# Reading a minibinder's interface with a Variovorax repeat protein

The starting design is a 91-residue minibinder that lays its strands across the helices of a tetratricopeptide repeat-containing protein from Variovorax.

Target sequence: MTNHKPLHQLLRVASHLLDQAATEVRDTQLDPIPENIERIGRALIEVMEVQRRIFAMRPELRPKTLAASDREADANKLFTQFMLEALELEDVGNTVAAVERYTRFIGISPSYHHREIARAEIRRLT

Starting design: MRLSPRVEPDNSVFVRDENGKLVLYVEVDEEDNIKKVLVSDSVLLSVQPLKESEDAQNVAVFMERDGKKAPVGVIVRKGKEPRVFAAGDDD

Here is the predicted structure of the unmutated complex.
């Protein structure tokens, strides 16, 4: 069996260095700043894609994944449904109904962080 | 945690934290389907199953830093620009 662990470790270091490089583009004002940061970001994406392929072959190397409990999965479905419905209302200009949809969501969501997201949307619309 | 989402003209989505670190990348094809979701190894991923609907796909990512979760959601809709939802400060 081929040992993928050394390659995975090298790619983790490379990803860190690419993140640092993006920071240095901003800090040193290397114009055009947005383009240069985006180029580094795309290189980082390619490294992450190779890491993803390693994880497909060696799942134990994958970073710890937050396993969604049944409660979390239900909360995520509720969040998705209400955000989609609220966006549809915003698209047709019915801001009052969209705020009511976000407000309803806050009243039933078991997730503090999802409720904070909906509160931010209400603030944006009012 | 403060997140800085950017939606590019090709509808790809880059989400960075307050230090500029890329935490989430979503690639969208020309048919408005999610083609690729990549997360940094500092982010715990809990991906919401795609809801089969005519008009939308969704990615829900829970970011964990220092033991605390910070959810971010990306909703991709047919014919619409992707929308990023995140709890946080004024962006």
């Amino acid at each position: 069996m081929t040992n993928h662990k050394p390659l995975h470790q090298l790619l983790r270091v490379a990803s860190h260095l690419l993140d640092q490089a993006a920071t240095e583009v901003r800090d040193t004002q290397l114009d055009p700043i947005p383009e240069n940061i985006e180029r580094i970001g795309r290189a980082l994406i390619e490294v992450m894609e190779v890491q993803r392929r390693i994880f497909a072959m060696r799942p134990e190397l994958r970073p710890k994944t937050l396993a969604a409990s049944d409660r979390e999965a239900d909360a995520n479905k509720l969040f998705t449904q209400f955000m989609l419905e609220a966006l549809e209302l915003e698209d047709v200009g019915n801001t009052v109904a969209a705020v009511e949809r976000y407000t309803r969501f806050i009243g039933i969501s078991p997730s503090y962080h999802h409720r904070e997201i909906a509160r931010a949307e209400i603030r944006r619309l009012t | 945690m403060r997140l800085s989402p950017r939606v590019e003209p090709d509808n790809s989505v880059f989400v960075r934290d307050e230090n500029g670190k890329l935490v989430l990348y979503v690639e969208v094809d020309e048919e408005d389907n999610i083609k690729k979701v990549l997360v940094s190894d500092s982010v715990l991923l809990s991906v919401q199953p795609l809801k089969e609907s005519e008009d939308a796909q969704n990615v829900a990512v829970f970011m964990e830093r220092d033991g605390k979760k910070a959810p971010v959601g990306v909703i991709v809709r047919k014919g619409k620009e992707p929308r990023v939802f995140a709890a946080g400060d004024d962006d």

The binder's early strands cover target I45, its fifth strand meets a target loop around L66, and its last strands rest on target F79, M83, L84, L87 and I117, with salt bridges nearby.

All structures and outcomes here are computed predictions of the interface, not measurements. Each mutant edits the binder and is compared with the baseline, the best design so far.

## K to S at position 69

Problem: What follows from shortening this strand 7 lysine to serine?

Solution: The edit is expected to reduce affinity. K69 forms a salt bridge with target E72 and a backbone hydrogen bond to target H113. Losing the charge may matter, but the mutant cannot be placed reliably.

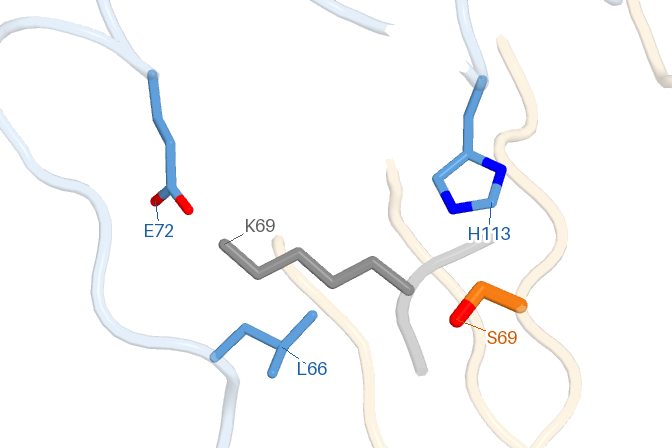
K to S at position 69, old side chain gray and new orange, with target L66, E72 and H113 in blue. Each close-up shows one of several predicted models, with close polar atoms joined by dashes; the text follows the consensus of the predictions, so the two can differ.

## R to K at position 83

Problem: How does lysine compare with arginine on strand 8?

Solution: Predicted affinity is about the same. Both touch target L87, pair with target E121 and sit near the like-charged target R124, so either positive residue seems to serve. R83 stays.

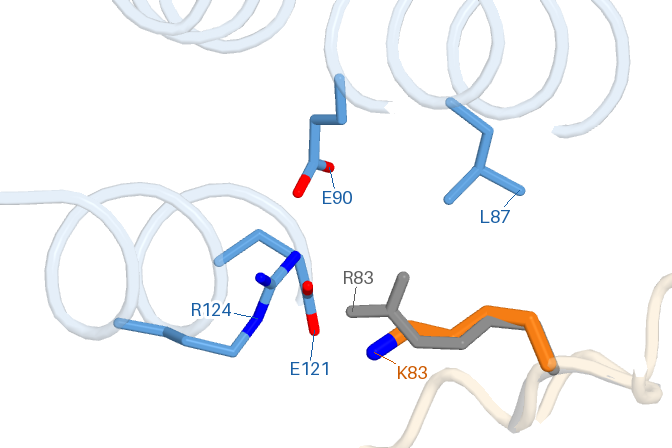
R to K at position 83, with target L87, E121 and R124.

## R to I at position 77

Problem: What does a branched hydrophobic residue do here on strand 7?

Solution: It is expected to reduce affinity. R77 lies along target L84 and L87 and pairs with target D91. Isoleucine cannot make that salt bridge, a plausible cause, though the mutant's pose is uncertain.

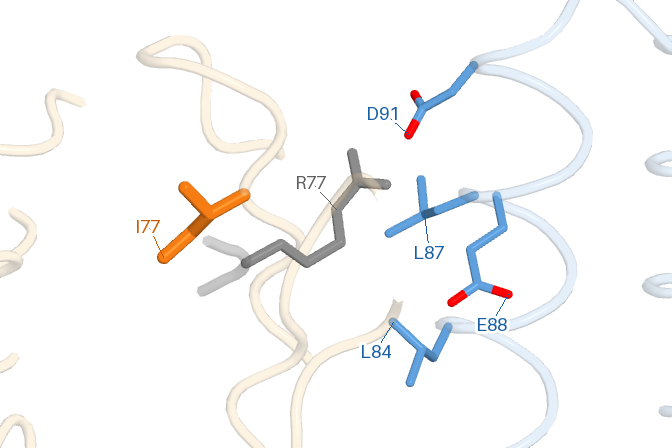
R to I at position 77, overlaid on the baseline pose, with target L84, L87 and D91.

## Q to V at position 48

Problem: What happens when valine replaces this strand 5 glutamine?

Solution: Little change in affinity is expected. Q48 rests against target N76, whereas valine only grazes target A68 and N76. Elsewhere, binder N19 gains a backbone hydrogen bond to target R26. The baseline keeps Q48.

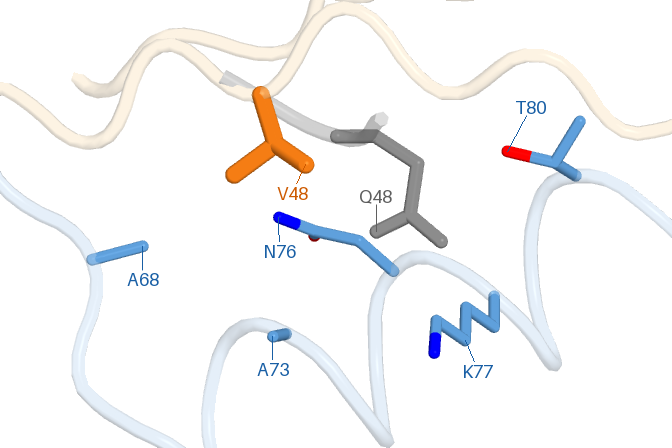
Q to V at position 48, with target A68 and N76.

## R to M at position 77

Problem: How does long, flexible methionine fare in place of arginine?

Solution: This edit is expected to reduce affinity, and no dependable pose emerges. Methionine could in principle cover target L84 and L87 but has no charge for target D91, suggesting that length alone is insufficient.

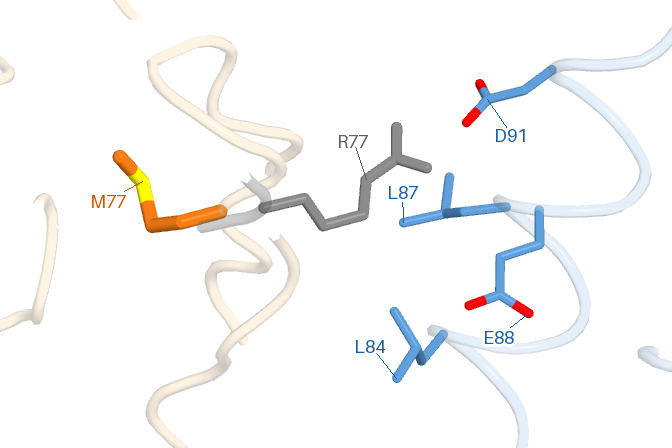
R to M at position 77, overlaid on the baseline pose, with target L84, L87 and D91.

## P to F at position 71

Problem: What comes of exchanging this strand 7 proline for phenylalanine?

Solution: The exchange is expected to enhance affinity greatly. Phenylalanine keeps proline's contacts with target H113, H114 and I117 and also reaches target F79. Its ring probably fills the hydrophobic surface better, and removing proline may suit the strand. Among other shifts, binder Q48 and D89 gain hydrogen bonds to target N76 and H113, respectively. This mutant becomes the baseline.

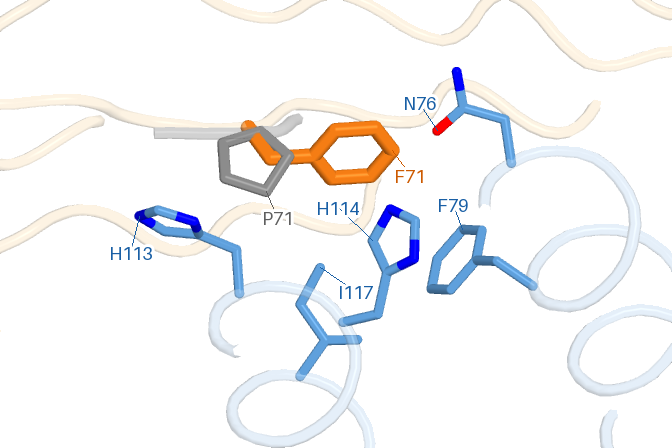
P to F at position 71, with target F79, H113, H114 and I117.

## E to L at position 52

Problem: What if this loop glutamate becomes leucine?

Solution: The edit is expected to reduce affinity. Both residues touch target T80 and L84, so local contacts do not explain it. Binder Q48 loses its hydrogen bond to target N76, which may contribute.

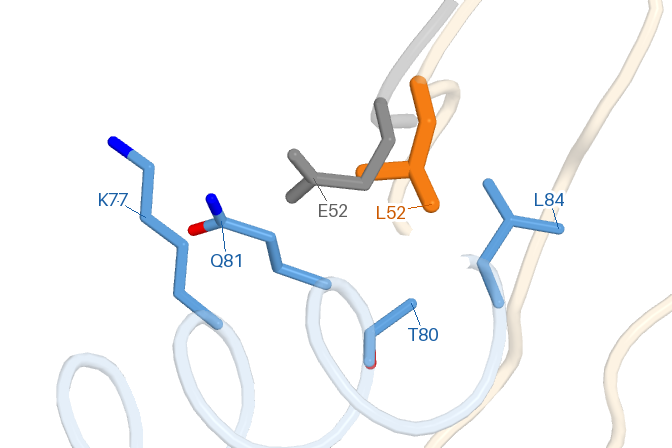
E to L at position 52, with target T80 and L84.

## F to T at position 71 and R to I at position 77

Problem: How do two smaller, branched residues perform on strand 7?

Solution: Together they are expected to reduce affinity sharply, and the mutant has no reliable placement. Gone are the ring against target F79 and the charge facing target D91. Both losses probably count, though their shares are unknown.

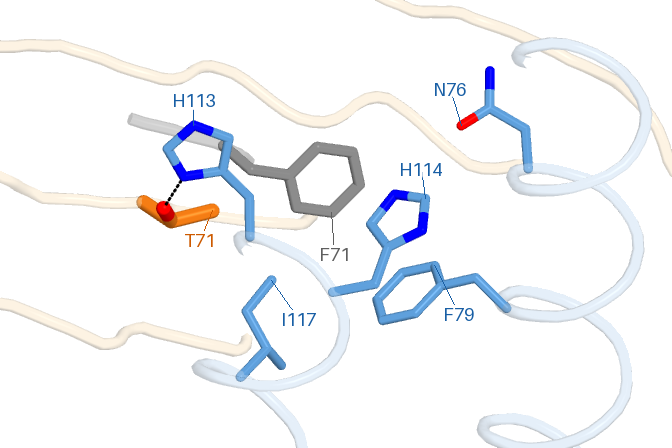
F to T at position 71, with target F79, H114 and I117.

## A to Y at position 60 and R to Y at position 77

Problem: What is the effect of tyrosines on strands 6 and 7?

Solution: The pair is expected to reduce affinity greatly. Y60 extends alanine's contact with target N76 to F79 and T80, hydrogen bonding to the latter. Y77 keeps target L84 but loses L87 and the D91 salt bridge, while binder N58 loses its hydrogen bond to target T80. The added contacts apparently fail to offset the losses, though neither edit is isolated.

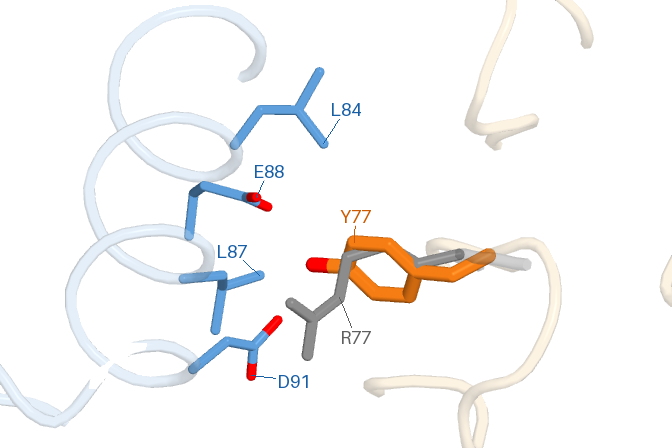
R to Y at position 77, with target L84, L87 and D91.

## S to L at position 46 and E to Q at position 52

Problem: What results from a strand 5 leucine combined with a loop glutamine?

Solution: These edits are expected to reduce affinity. S46 hydrogen bonds to target E72, while leucine merely brushes target L66 and A68. Q52 retains contact with target T80 and L84. Either the lost bond or the lost charge could be responsible.

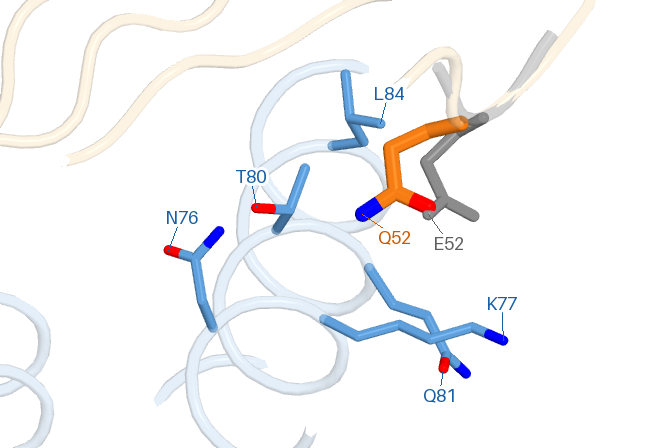
E to Q at position 52, with target T80 and L84.

## N to D at position 19 and Y to F at position 25

Problem: What happens when a loop gains a charge and strand 3 sheds a hydroxyl?

Solution: Affinity is expected to hold steady. N19 skims target T23 and R26, whereas D19 makes a backbone hydrogen bond to R26. Either ring at position 25 covers target I45, so the hydroxyl looks dispensable. Neither edit is kept.

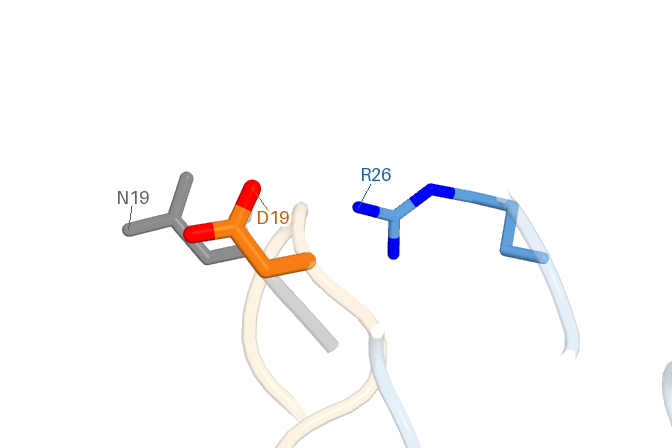
N to D at position 19, with target R26.

## R to F at position 16

Problem: How does phenylalanine compare with this strand 2 arginine?

Solution: It is expected to enhance affinity. Arginine hardly reaches target I37 and G41, while the ring settles against target I37 and E38, probably fitting their nonpolar atoms better. Binder R6 and N19 also gain hydrogen bonds to target P34 and T23, respectively. F16 joins F71 in the baseline.

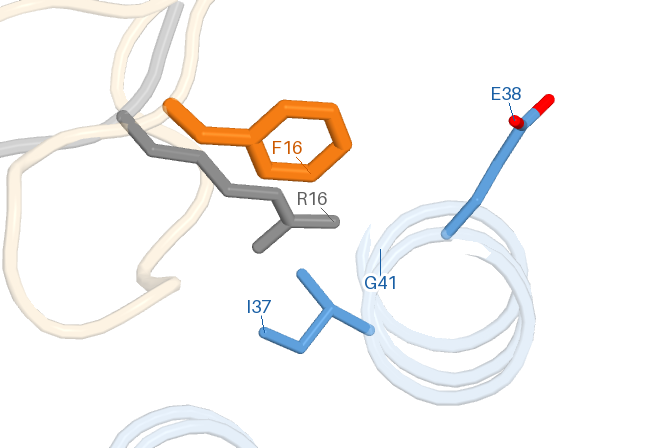
R to F at position 16, with target I37, E38 and G41.

## E to L at position 52, with F16 present

Problem: What does this leucine do on the current baseline?

Solution: Predicted affinity is essentially unchanged. Leucine trades a salt bridge with target K77 for packing against target K77 and Q81, keeping T80 and L84. Since the same edit fared worse earlier, its effect seems to depend on the surrounding interface. E52 stays.

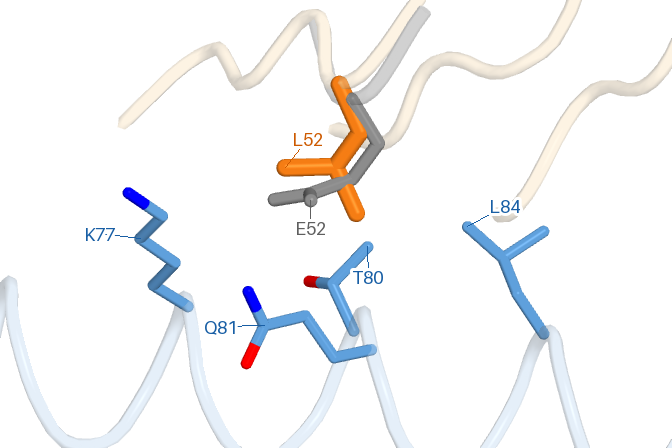
E to L at position 52, with target K77, T80, Q81 and L84.

## N to D at position 19

Problem: What does this loop aspartate do by itself?

Solution: No real shift in affinity is expected. It keeps the backbone hydrogen bond to target T23 and adds a salt bridge with target R26, perhaps too exposed to water to add much. N19 stays.

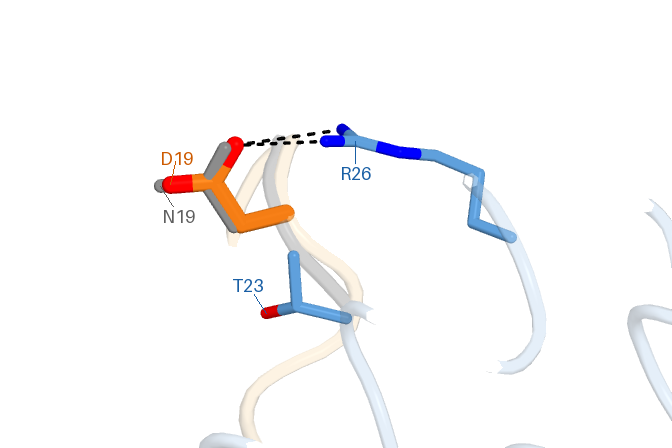
N to D at position 19, with target T23 and R26.

## L to H at position 22 and G to L at position 73

Problem: How does a loop histidine combine with a strand 7 leucine?

Solution: The combination is expected to reduce affinity. L22 touches target G41, L44 and I45, but histidine retains only I45. L73 meets target F79 and M83, where glycine scarcely reaches F79. Binder R6 also loses its hydrogen bond to target P34. The losses may outweigh the new packing, but the edits cannot be separated.

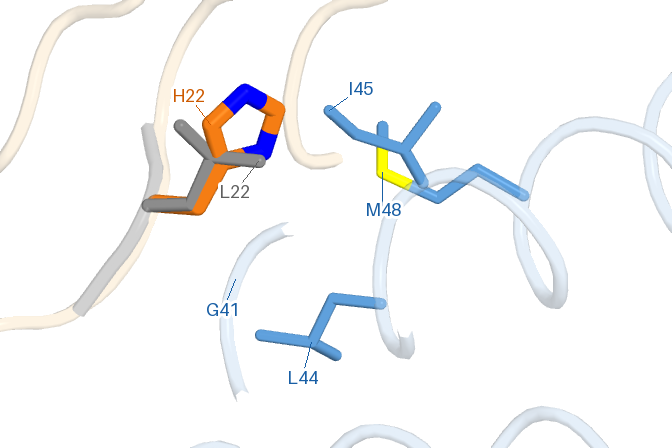
L to H at position 22, with target G41, L44 and I45.

## L to A at position 45 and F to N at position 62

Problem: What follows from replacing large hydrophobic residues on strands 5 and 6?

Solution: This mutant is expected to enhance affinity. Position 45 keeps its backbone hydrogen bond with target L66, which needs no large side chain. F62 only grazes target E72 and H113, whereas N62 rests against E72 and hydrogen bonds to target N76. An amide may suit this polar patch, although binder S46 and K69 lose hydrogen bonds and neither edit is tested alone. Both enter the baseline.

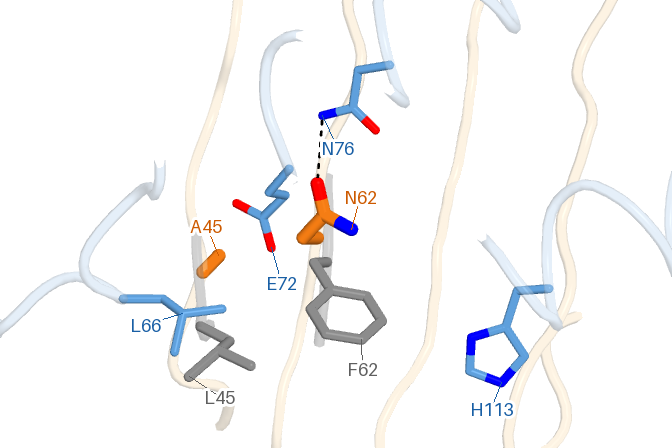
F to N at position 62 and L to A at position 45, with target L66, E72 and N76.

## N to V at position 58

Problem: What if this strand 6 asparagine becomes valine?

Solution: Expected affinity stays about level. Both residues lie against target T80, suggesting that the amide is not essential. The baseline keeps N58.

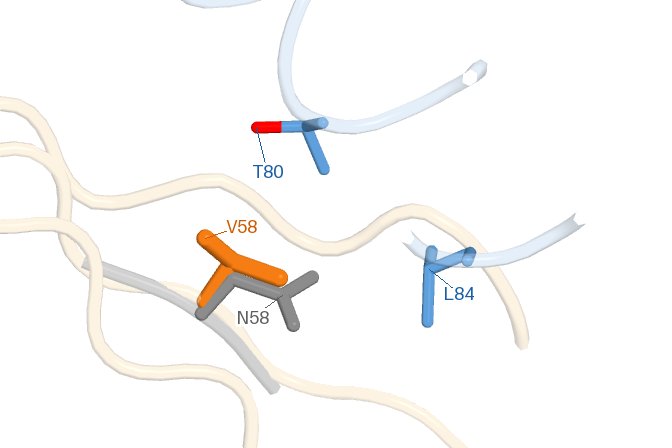
N to V at position 58, with target T80 and L84.

## The best design and what the predictions favor

The best design carries F16, A45, N62 and F71. Together these edits are expected to enhance affinity greatly over the start, and the interface is predicted with confidence.

Final design: MRLSPRVEPDNSVFVFDENGKLVLYVEVDEEDNIKKVLVSDSVLASVQPLKESEDAQNVAVNMERDGKKAFVGVIVRKGKEPRVFAAGDDD

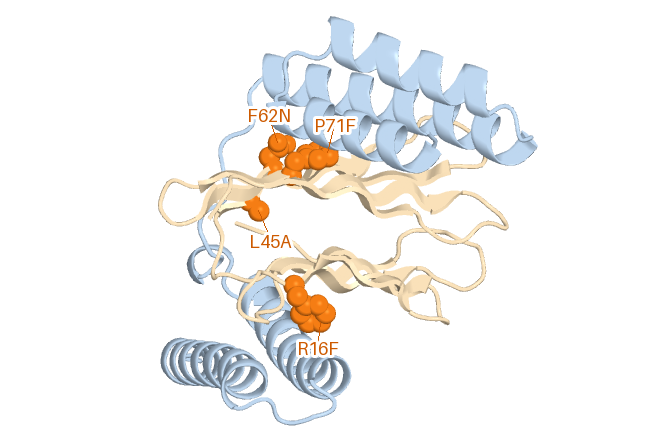
The final complex, target pale blue and binder pale orange, with side chains that differ from the start as orange spheres.

The predictions favor a hydrophobic center, with binder F71, I75 and F85 covering the target surface formed by F79, M83, L84, L87 and I117. A second patch sets binder F14, F16, L22 and Y25 against the target helix bearing I37 and I45. Phenylalanine at positions 71 and 16 has the clearest support.

Around these patches, they favor arginine at binder position 77 for target D91, lysine at 69, and either positive residue at 83 for target E121. Polar N62 beside target N76 is favored together with small A45, while binder positions 19, 48 and 58 tolerate the replacements tried.

They argue against removing the charge at binder position 69 or 77 and, less directly, against losing the ring at 71 or making 22 polar. Extra contacts alone do not ensure higher predicted affinity, especially when existing packing or a salt bridge is given up.